The target was polyketide cyclase from Caryophanon.

Target sequence: MKEATYEVMFTRSAYEVYDALRHIDSWAHLAPNYAFHTHIAQGVSHWTMNGILPSRPIQAEIRFVKEQRPTILAFTLNGLTEDFLAKGQVIITPTASGCSMFVQVRAEATGRSKLLLNPLIHTALPRVTKHLSDKLHHFIEQQ

Starting minibinder sequence: SYEEILKYLKKLADETKDKEVKKAIKKSIKGFEKIKEDDEEKKELLISFVRFANFLIFFSDNN

Computed backbone of the complex, before any changes:
């Protein structure tokens, strides 16, 4: 399973950063290629991300699987249109001037599509991880 | 059709500016051409590939 990691530093407290991340409705529009999302249950949402051809979006379910405020927020992302799985966590550590956010995401295609999809997933994973983390950093710092 | 979708993907790979994305698409196309599944299975895999390729190209073009 391919892993991407990224770290950003905040001047906000760990509690502020955790609570902002957990409140997905406020930042969902920042997700890469975001179209919309819907809540399915507490901590479970379905997301749609566009491509060049809007008739061919990627759809996925995001589920929070560990919520240890303010330090750990972990999630799974299961493909709804493809056999695709990602697992990630955010570790938030207090610092003297705020906190740090360390993001770890692992992803792979599953089943028979593994050889076909994994080159794309492995190319996209570090880019998406960095891009969203940087956007969240700017968004949260300006609240 | 399968052949039309594959032709479209090869065109996308040629037109993509990002070298890393282009390389990833071309690598997947080579892997796909070696798959020995029946035509219906290959079509389903190719549709899934189109979704991810469309996402990655769109993301790379806008960032």
């Amino acid at each position: 399973m391919k892993e991407a990691t990224y770290e950003v530093m905040f001047t906000r407290s760990a509690y502020e950063v955790y609570d902002a991340l957990r409140h997905i409705d406020s930042w969902a529009h920042l997700a890469p290629n975001y179209a919309f999302h819907t809540h399915i249950a507490q901590g479970v949402s379905h997301w749609t991300m566009n491509g060049i051809l809007p008739s061919r979006p990627i759809q996925a379910e995001i589920r929070f699987v560990k919520e240890q405020r303010p330090t750990i927020l972990a999630f799974t992302l299961n493909g709804l249109t493809e056999d695709f799985l990602a697992k990630g966590q955010v570790i938030i550590t207090p610092t003297a001037s705020g906190c740090s956010m360390f993001v770890q995401v692992r992803a792979e295609a599953t089943g028979r599509s593994k050889l076909l999809l994994n080159p794309l997933i492995h190319t996209a994973l570090p880019r998406v991880t960095k891009h969203l983390s940087d956007k969240l950093h700017h968004f949260i710092e300006q609240q | 059709s399968y052949e039309e979708i594959l032709k479209y993907l090869k065109k996308l790979a040629d037109e993509t500016k990002d070298k890393e994305v282009k390389k990833a698409i071309k690598k997947s196309i080579k892997g796909f051409e070696k798959i020995k599944e029946d035509d219906e299975e290959k079509k389903e895999l190719l549709i899934s590939f189109v979704r991810f390729a469309n996402f990655l190209i769109f993301f790379s073009d806008n960032n």

All structures and binding outcomes here were predicted by computation, not measured.

## Round 1

The binder received L45E, F52Q, A53G and D61E. Its Leu45 had rested against target Arg112 and Ser113, and its Phe52 among target Ile58, Phe84, Leu117, Leu120 and Ile121; the other two made only glancing contact. The variant's predicted engagement faded sharply, with no reliable binding arrangement. Putting polar glutamine in a hydrophobic pocket was a plausible cause, though it was not tested alone.

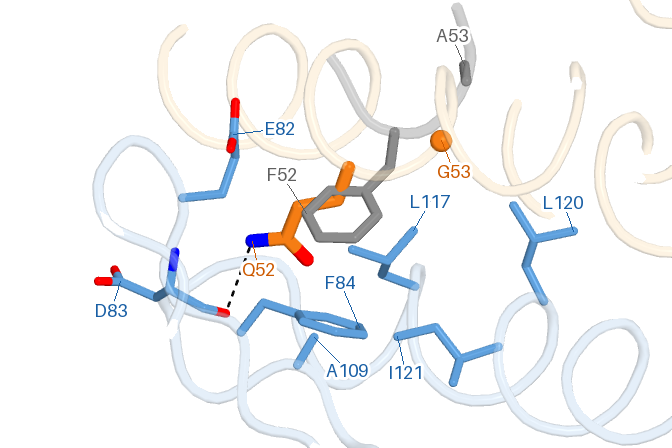
F52Q and A53G near target Phe84, Leu117 and Leu120, with old side chains gray, new ones orange and target residues blue. In every panel, a dashed line is a polar contact in that particular model; a bond that most other predictions lack is treated as absent in the text.

## Round 2

E41Q, L45H and N54V altered the binder's third helix. Glu41 had formed a salt bridge with target Arg112, which binder Leu45 also touched, while binder Asn54 lay against target Gly51 and Leu53. What these changes did was greatly reduce predicted binding. The binder could not be placed with confidence, leaving the cause unresolved.

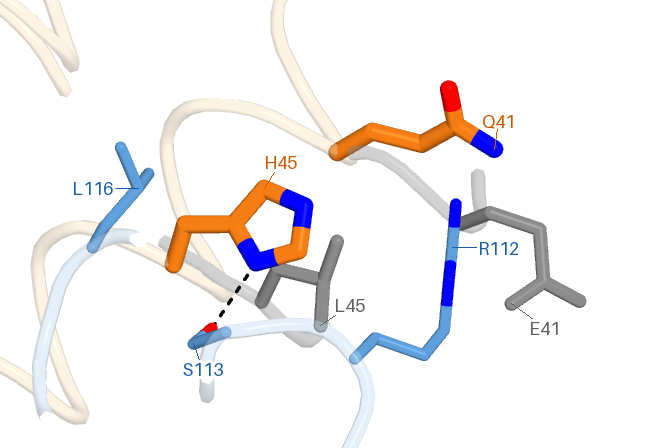
L45H and E41Q near target Arg112, Ser113 and Leu116.

## Round 3

Next came D18W, E20D, K27R and F32I. Binder Asp18 and Glu20 had both paired with target Arg127, while Lys27 and Phe32 touched target Pro119 and Leu116, respectively. Per the model, binding moved far downward. The new Asp20 kept its salt bridge, but Trp18 offered only packing and Arg27 found no stable partner. Losing a charge pair and the contacts with target Pro119 probably contributed.

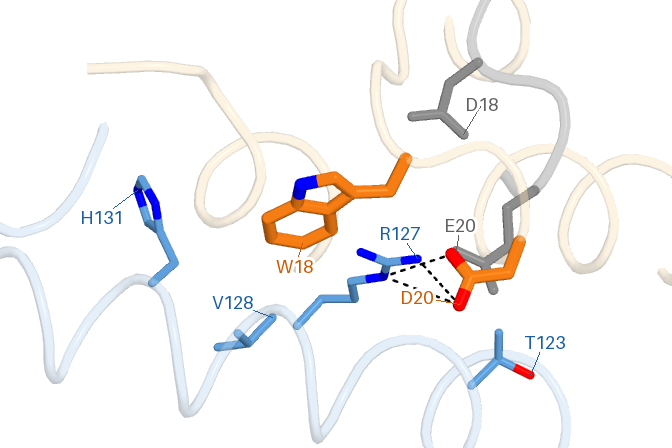
E20D and D18W near target Thr123, Arg127 and Val128.

## Round 4

R51F replaced a third-helix arginine that had lain against target Arg56 and formed a salt bridge with target Glu82. Predicted engagement fell steeply, and no dependable complex emerged. In this sequence context, the uncharged ring apparently could not make up for the lost salt bridge.

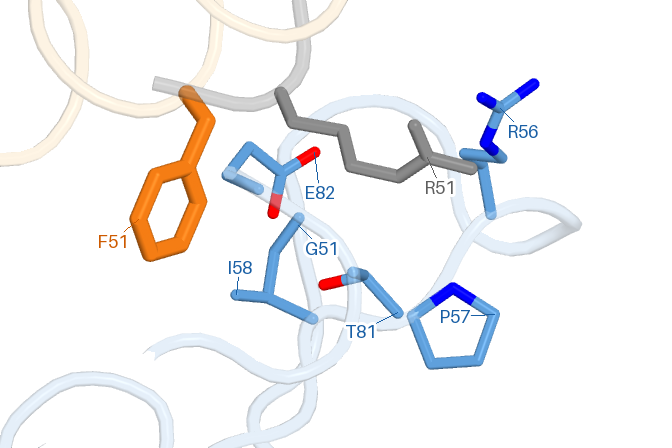
R51F near target Arg56, Ile58 and Glu82.

## Round 5

D18L, E20D and E41I changed three acidic binder residues, the first two paired with target Arg127 and the third with target Arg112. Their effect was to reduce predicted binding. Asp20 retained its salt bridge, but Leu18 merely grazed its target arginine and Ile41 only packed against its own. Hydrocarbon side chains seemed poor substitutes for complementary charges.

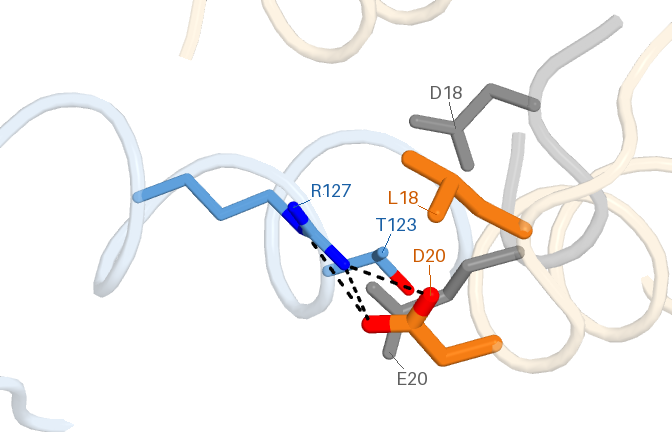
E20D and D18L near target Thr123 and Arg127.

## Round 6

The binder's third helix received L45I, N54L and I57A. Leu45 had touched target Arg112 and Ser113, while Asn54 and Ile57 lined the target loop from Gly51 to Leu53. Modelled binding dropped far below that of the current lead, still the starting design. No trustworthy arrangement was found; a disturbed fit against the loop was one possible reason.

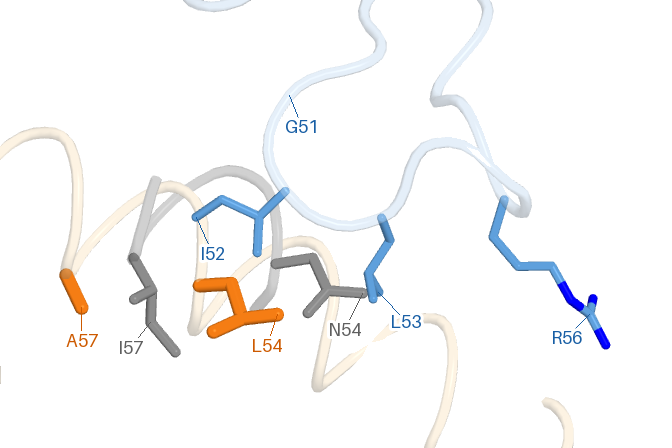
N54L and I57A near target Gly51, Ile52 and Leu53.

## Round 7

A53P replaced a binder alanine that only brushed target Leu120. The variant's predicted engagement weakened greatly, and its placement became uncertain. Proline lacks the backbone hydrogen needed for helical hydrogen bonding, so it probably distorted the third helix, which carried most of the interface.

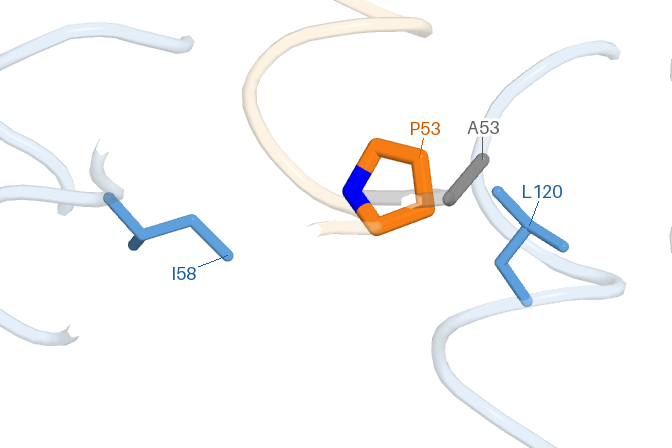
A53P, overlaid on the earlier design's pose, near target Ile58 and Leu120.

## Round 8

N54S shortened the binder side chain lying against target Gly51 and Leu53. What it did was boost predicted binding, and the variant became the current lead. Ser54 hydrogen-bonded to the backbone of target Ile52 and Leu53, including a bond between main chains at Ile52. A small polar residue probably let the helix meet the loop's exposed backbone more closely.

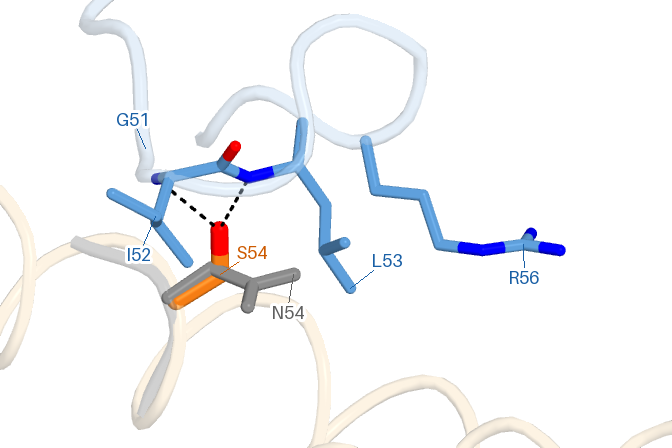
N54S near target Gly51, Ile52 and Leu53.

## Round 9

A24G, R51Y and F55H followed. In the current lead, Ala24 touched target Thr123, Arg51 paired with target Glu82, and Phe55 nestled among target Pro32, Asn33, Met49, Ile58 and Val128. Per the model, binding moved sharply downward, with no convincing complex. Glycine may have loosened the second helix, and histidine may have been too polar for its largely hydrophobic surroundings.

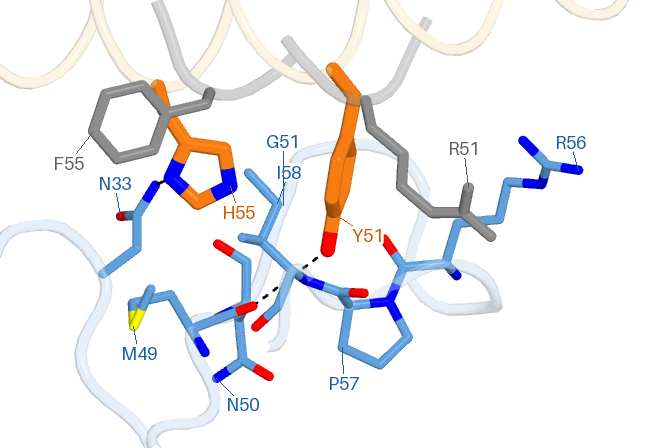
F55H and R51Y near target Asn33, Met49, Arg56 and Ile58.

## Round 10

The binder received S28M, F52L and N63S. Ser28 had hydrogen-bonded to the backbone of target Leu116, Phe52 had filled the hydrophobic pocket, and Asn63 had hydrogen-bonded to target His131. Predicted engagement faded severely. Both hydrogen bonds disappeared, and the smaller Leu52 no longer reached target Ile58, Glu82 or Leu120. Any of these losses could have mattered.

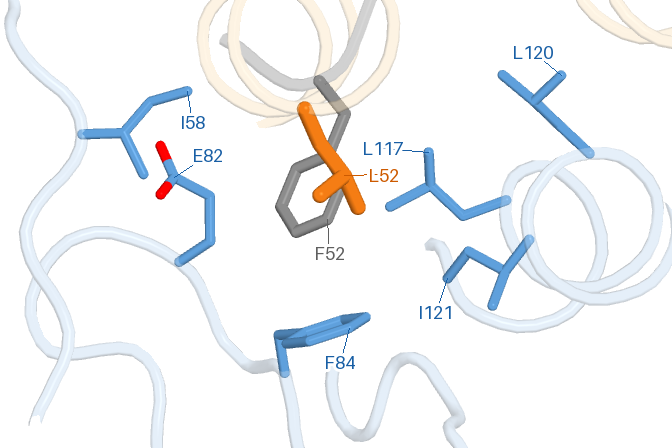
F52L among target Ile58, Phe84, Leu117, Leu120 and Ile121.

## Round 11

Y8L, S28I and E37W replaced binder residues that had, respectively, touched target Leu53, bonded to the backbone of target Leu116 and paired with target Arg112. Together they greatly reduced predicted binding, leaving no reliable placement. None of the new side chains could reproduce the hydrogen bond or salt bridge, which offered a likely explanation.

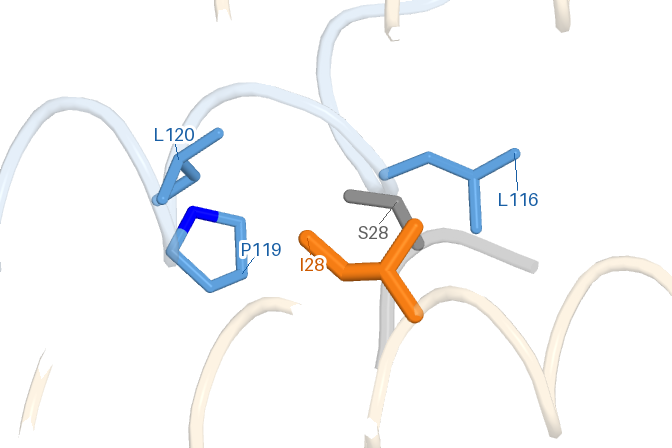
S28I near target Leu116, Pro119 and Leu120.

## Round 12

F55S removed the binder ring seated among target Pro32, Asn33, Met49, Ile58 and Val128. Relative to the current lead, modelled binding moved downward. Ser55 kept a backbone hydrogen bond to target Asn33 and added a bond to the backbone of target Asn50, but packed only against target Ile58. The extra polar contact apparently did not repay the lost hydrophobic burial.

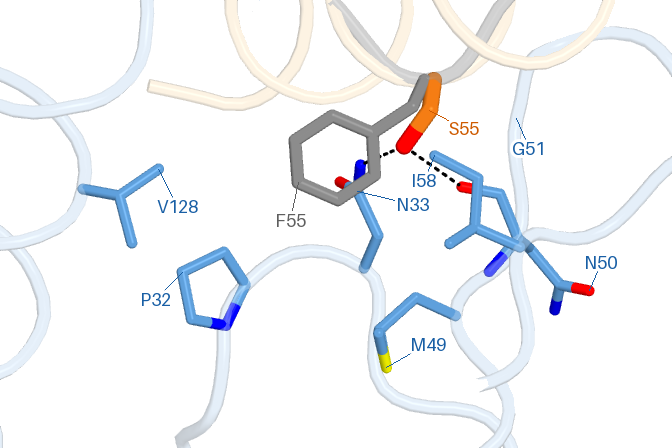
F55S near target Pro32, Asn33, Asn50 and Ile58.

## Round 13

G31A, I47H and R51F came together. Binder Gly31 and Ile47 had lacked stable target contacts, while Arg51 paired with target Glu82 and lay beside target Arg56. Predicted engagement intensified, and this variant, retaining Ser54, became the current lead.

Binder Phe51 settled against target Met49, Asn50, Gly51 and Ile58, and Ala31 grazed target Leu115 and Leu116. Target Arg56 gained packing from binder His47 and a salt bridge from binder Glu44, although binder Ser54 lost its bonds to target Ile52. Since R51F alone had fared badly in round 4, the ring probably needed support from its companion changes, the inherited Ser54, or both.

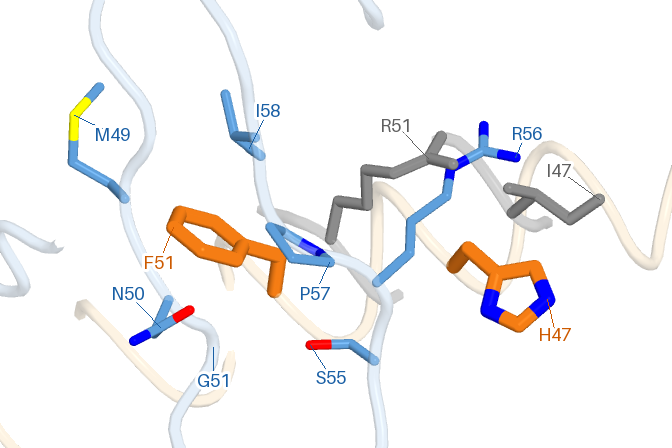
R51F and I47H near target Met49, Arg56 and Ile58.

## Round 14

F51N, L56T and F59Q made the binder's third helix more polar. Phe51 had covered target Met49 and Ile58, Leu56 had touched target Leu120, Thr123 and Ala124, and Phe59 had met target Pro32, Arg127, Val128 and His131. The result was a large reduction in predicted binding. Asn51 and Gln59 hydrogen-bonded to target Glu82 and His131, respectively, but packing shrank at all three positions. Again, hydrogen bonds seemed unable to replace buried hydrophobic surface.

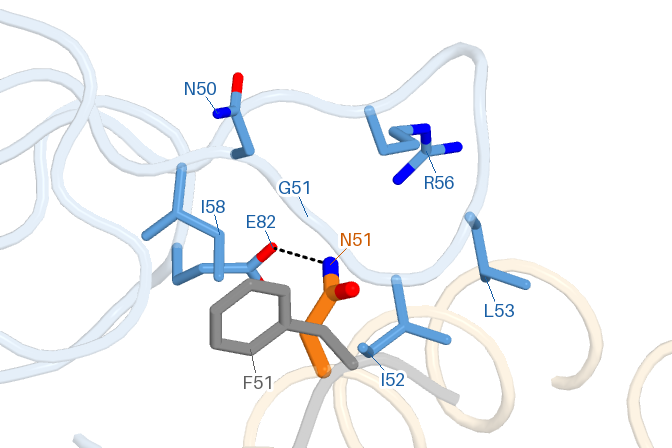
F51N near target Gly51, Ile58 and Glu82.

## Round 15

E20W, A24L and S28M enlarged side chains on the binder's second helix. Glu20 had paired with target Arg127, Ala24 had touched target Pro119 and Thr123, and Ser28 had bonded to the backbone of target Leu116. Per the model, binding moved far downward. Trp20 made no lasting contact, while Leu24 and Met28 reached no new partners. The added bulk apparently did not offset the lost salt bridge and hydrogen bond.

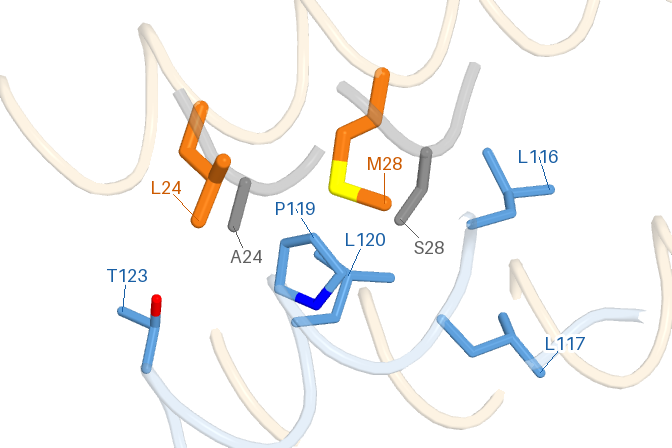
S28M and A24L near target Leu116, Pro119, Leu120 and Thr123.

## Round 16

The binder received F49I, S54R, F58W and F59L. Phe49 had touched target Leu116 and Leu120, Ser54 and Phe58 had lined the target loop around Leu53, and Phe59 had met target Pro32, Arg127, Val128 and His131. Predicted engagement strengthened, and all four changes were kept.

Binder Ile49 packed against target Leu116 and Leu117, and Arg54 hydrogen-bonded to the backbone of target Ile52. Binder Trp58 took over target Pro32 and His131, while Leu59 covered target Ala124, Arg127 and Val128. The larger ring and its smaller neighbour may have shared this surface better, though no change was isolated.

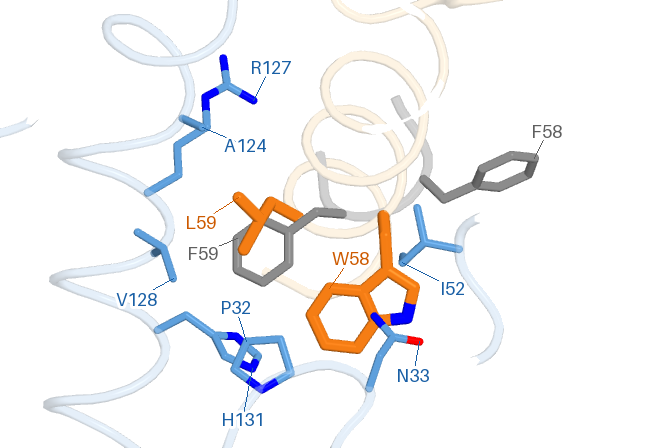
F59L and F58W near target Pro32, Arg127, Val128 and His131.

## What the predictions favored

The round 16 design was the best overall, with predicted binding far above the start and a confidently modelled interface. It carried G31A, I47H, F49I, R51F, N54R, F58W and F59L.

Final sequence: SYEEILKYLKKLADETKDKEVKKAIKKSIKAFEKIKEDDEEKKELLHSIVFFARFLIWLSDNN

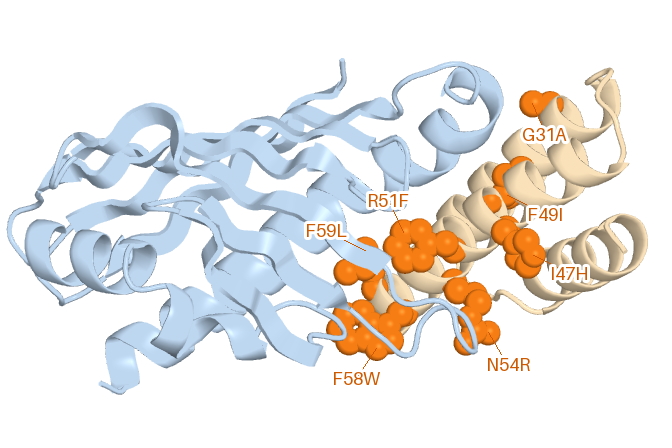
The final complex, with the target pale blue, the binder pale orange and side chains that differ from the start as orange spheres.

The predictions favored an intact third binder helix with a hydrophobic face: aromatic rings at 52 and 55, and nonpolar bulk at 49, 56, 58 and 59. Binder Phe51 suited the target's Met49 and Ile58 patch, but succeeded only alongside Ala31, His47 and a changed position 54. That position did best with serine or arginine, each hydrogen-bonding to the target loop's backbone.

Around this core, the favored binders kept acidic residues at 18 and 20 for target Arg127, at 41 for target Arg112 and at 44 for target Arg56. They also kept a small Ala24, with Ser28 and Asn63 bonding to target Leu116 and His131, respectively. Most of these preferences were inferred from grouped changes and so remained tentative. The predictions argued against proline within the third helix, polar replacements in the hydrophobic core, and trading peripheral salt bridges or hydrogen bonds for nonpolar bulk.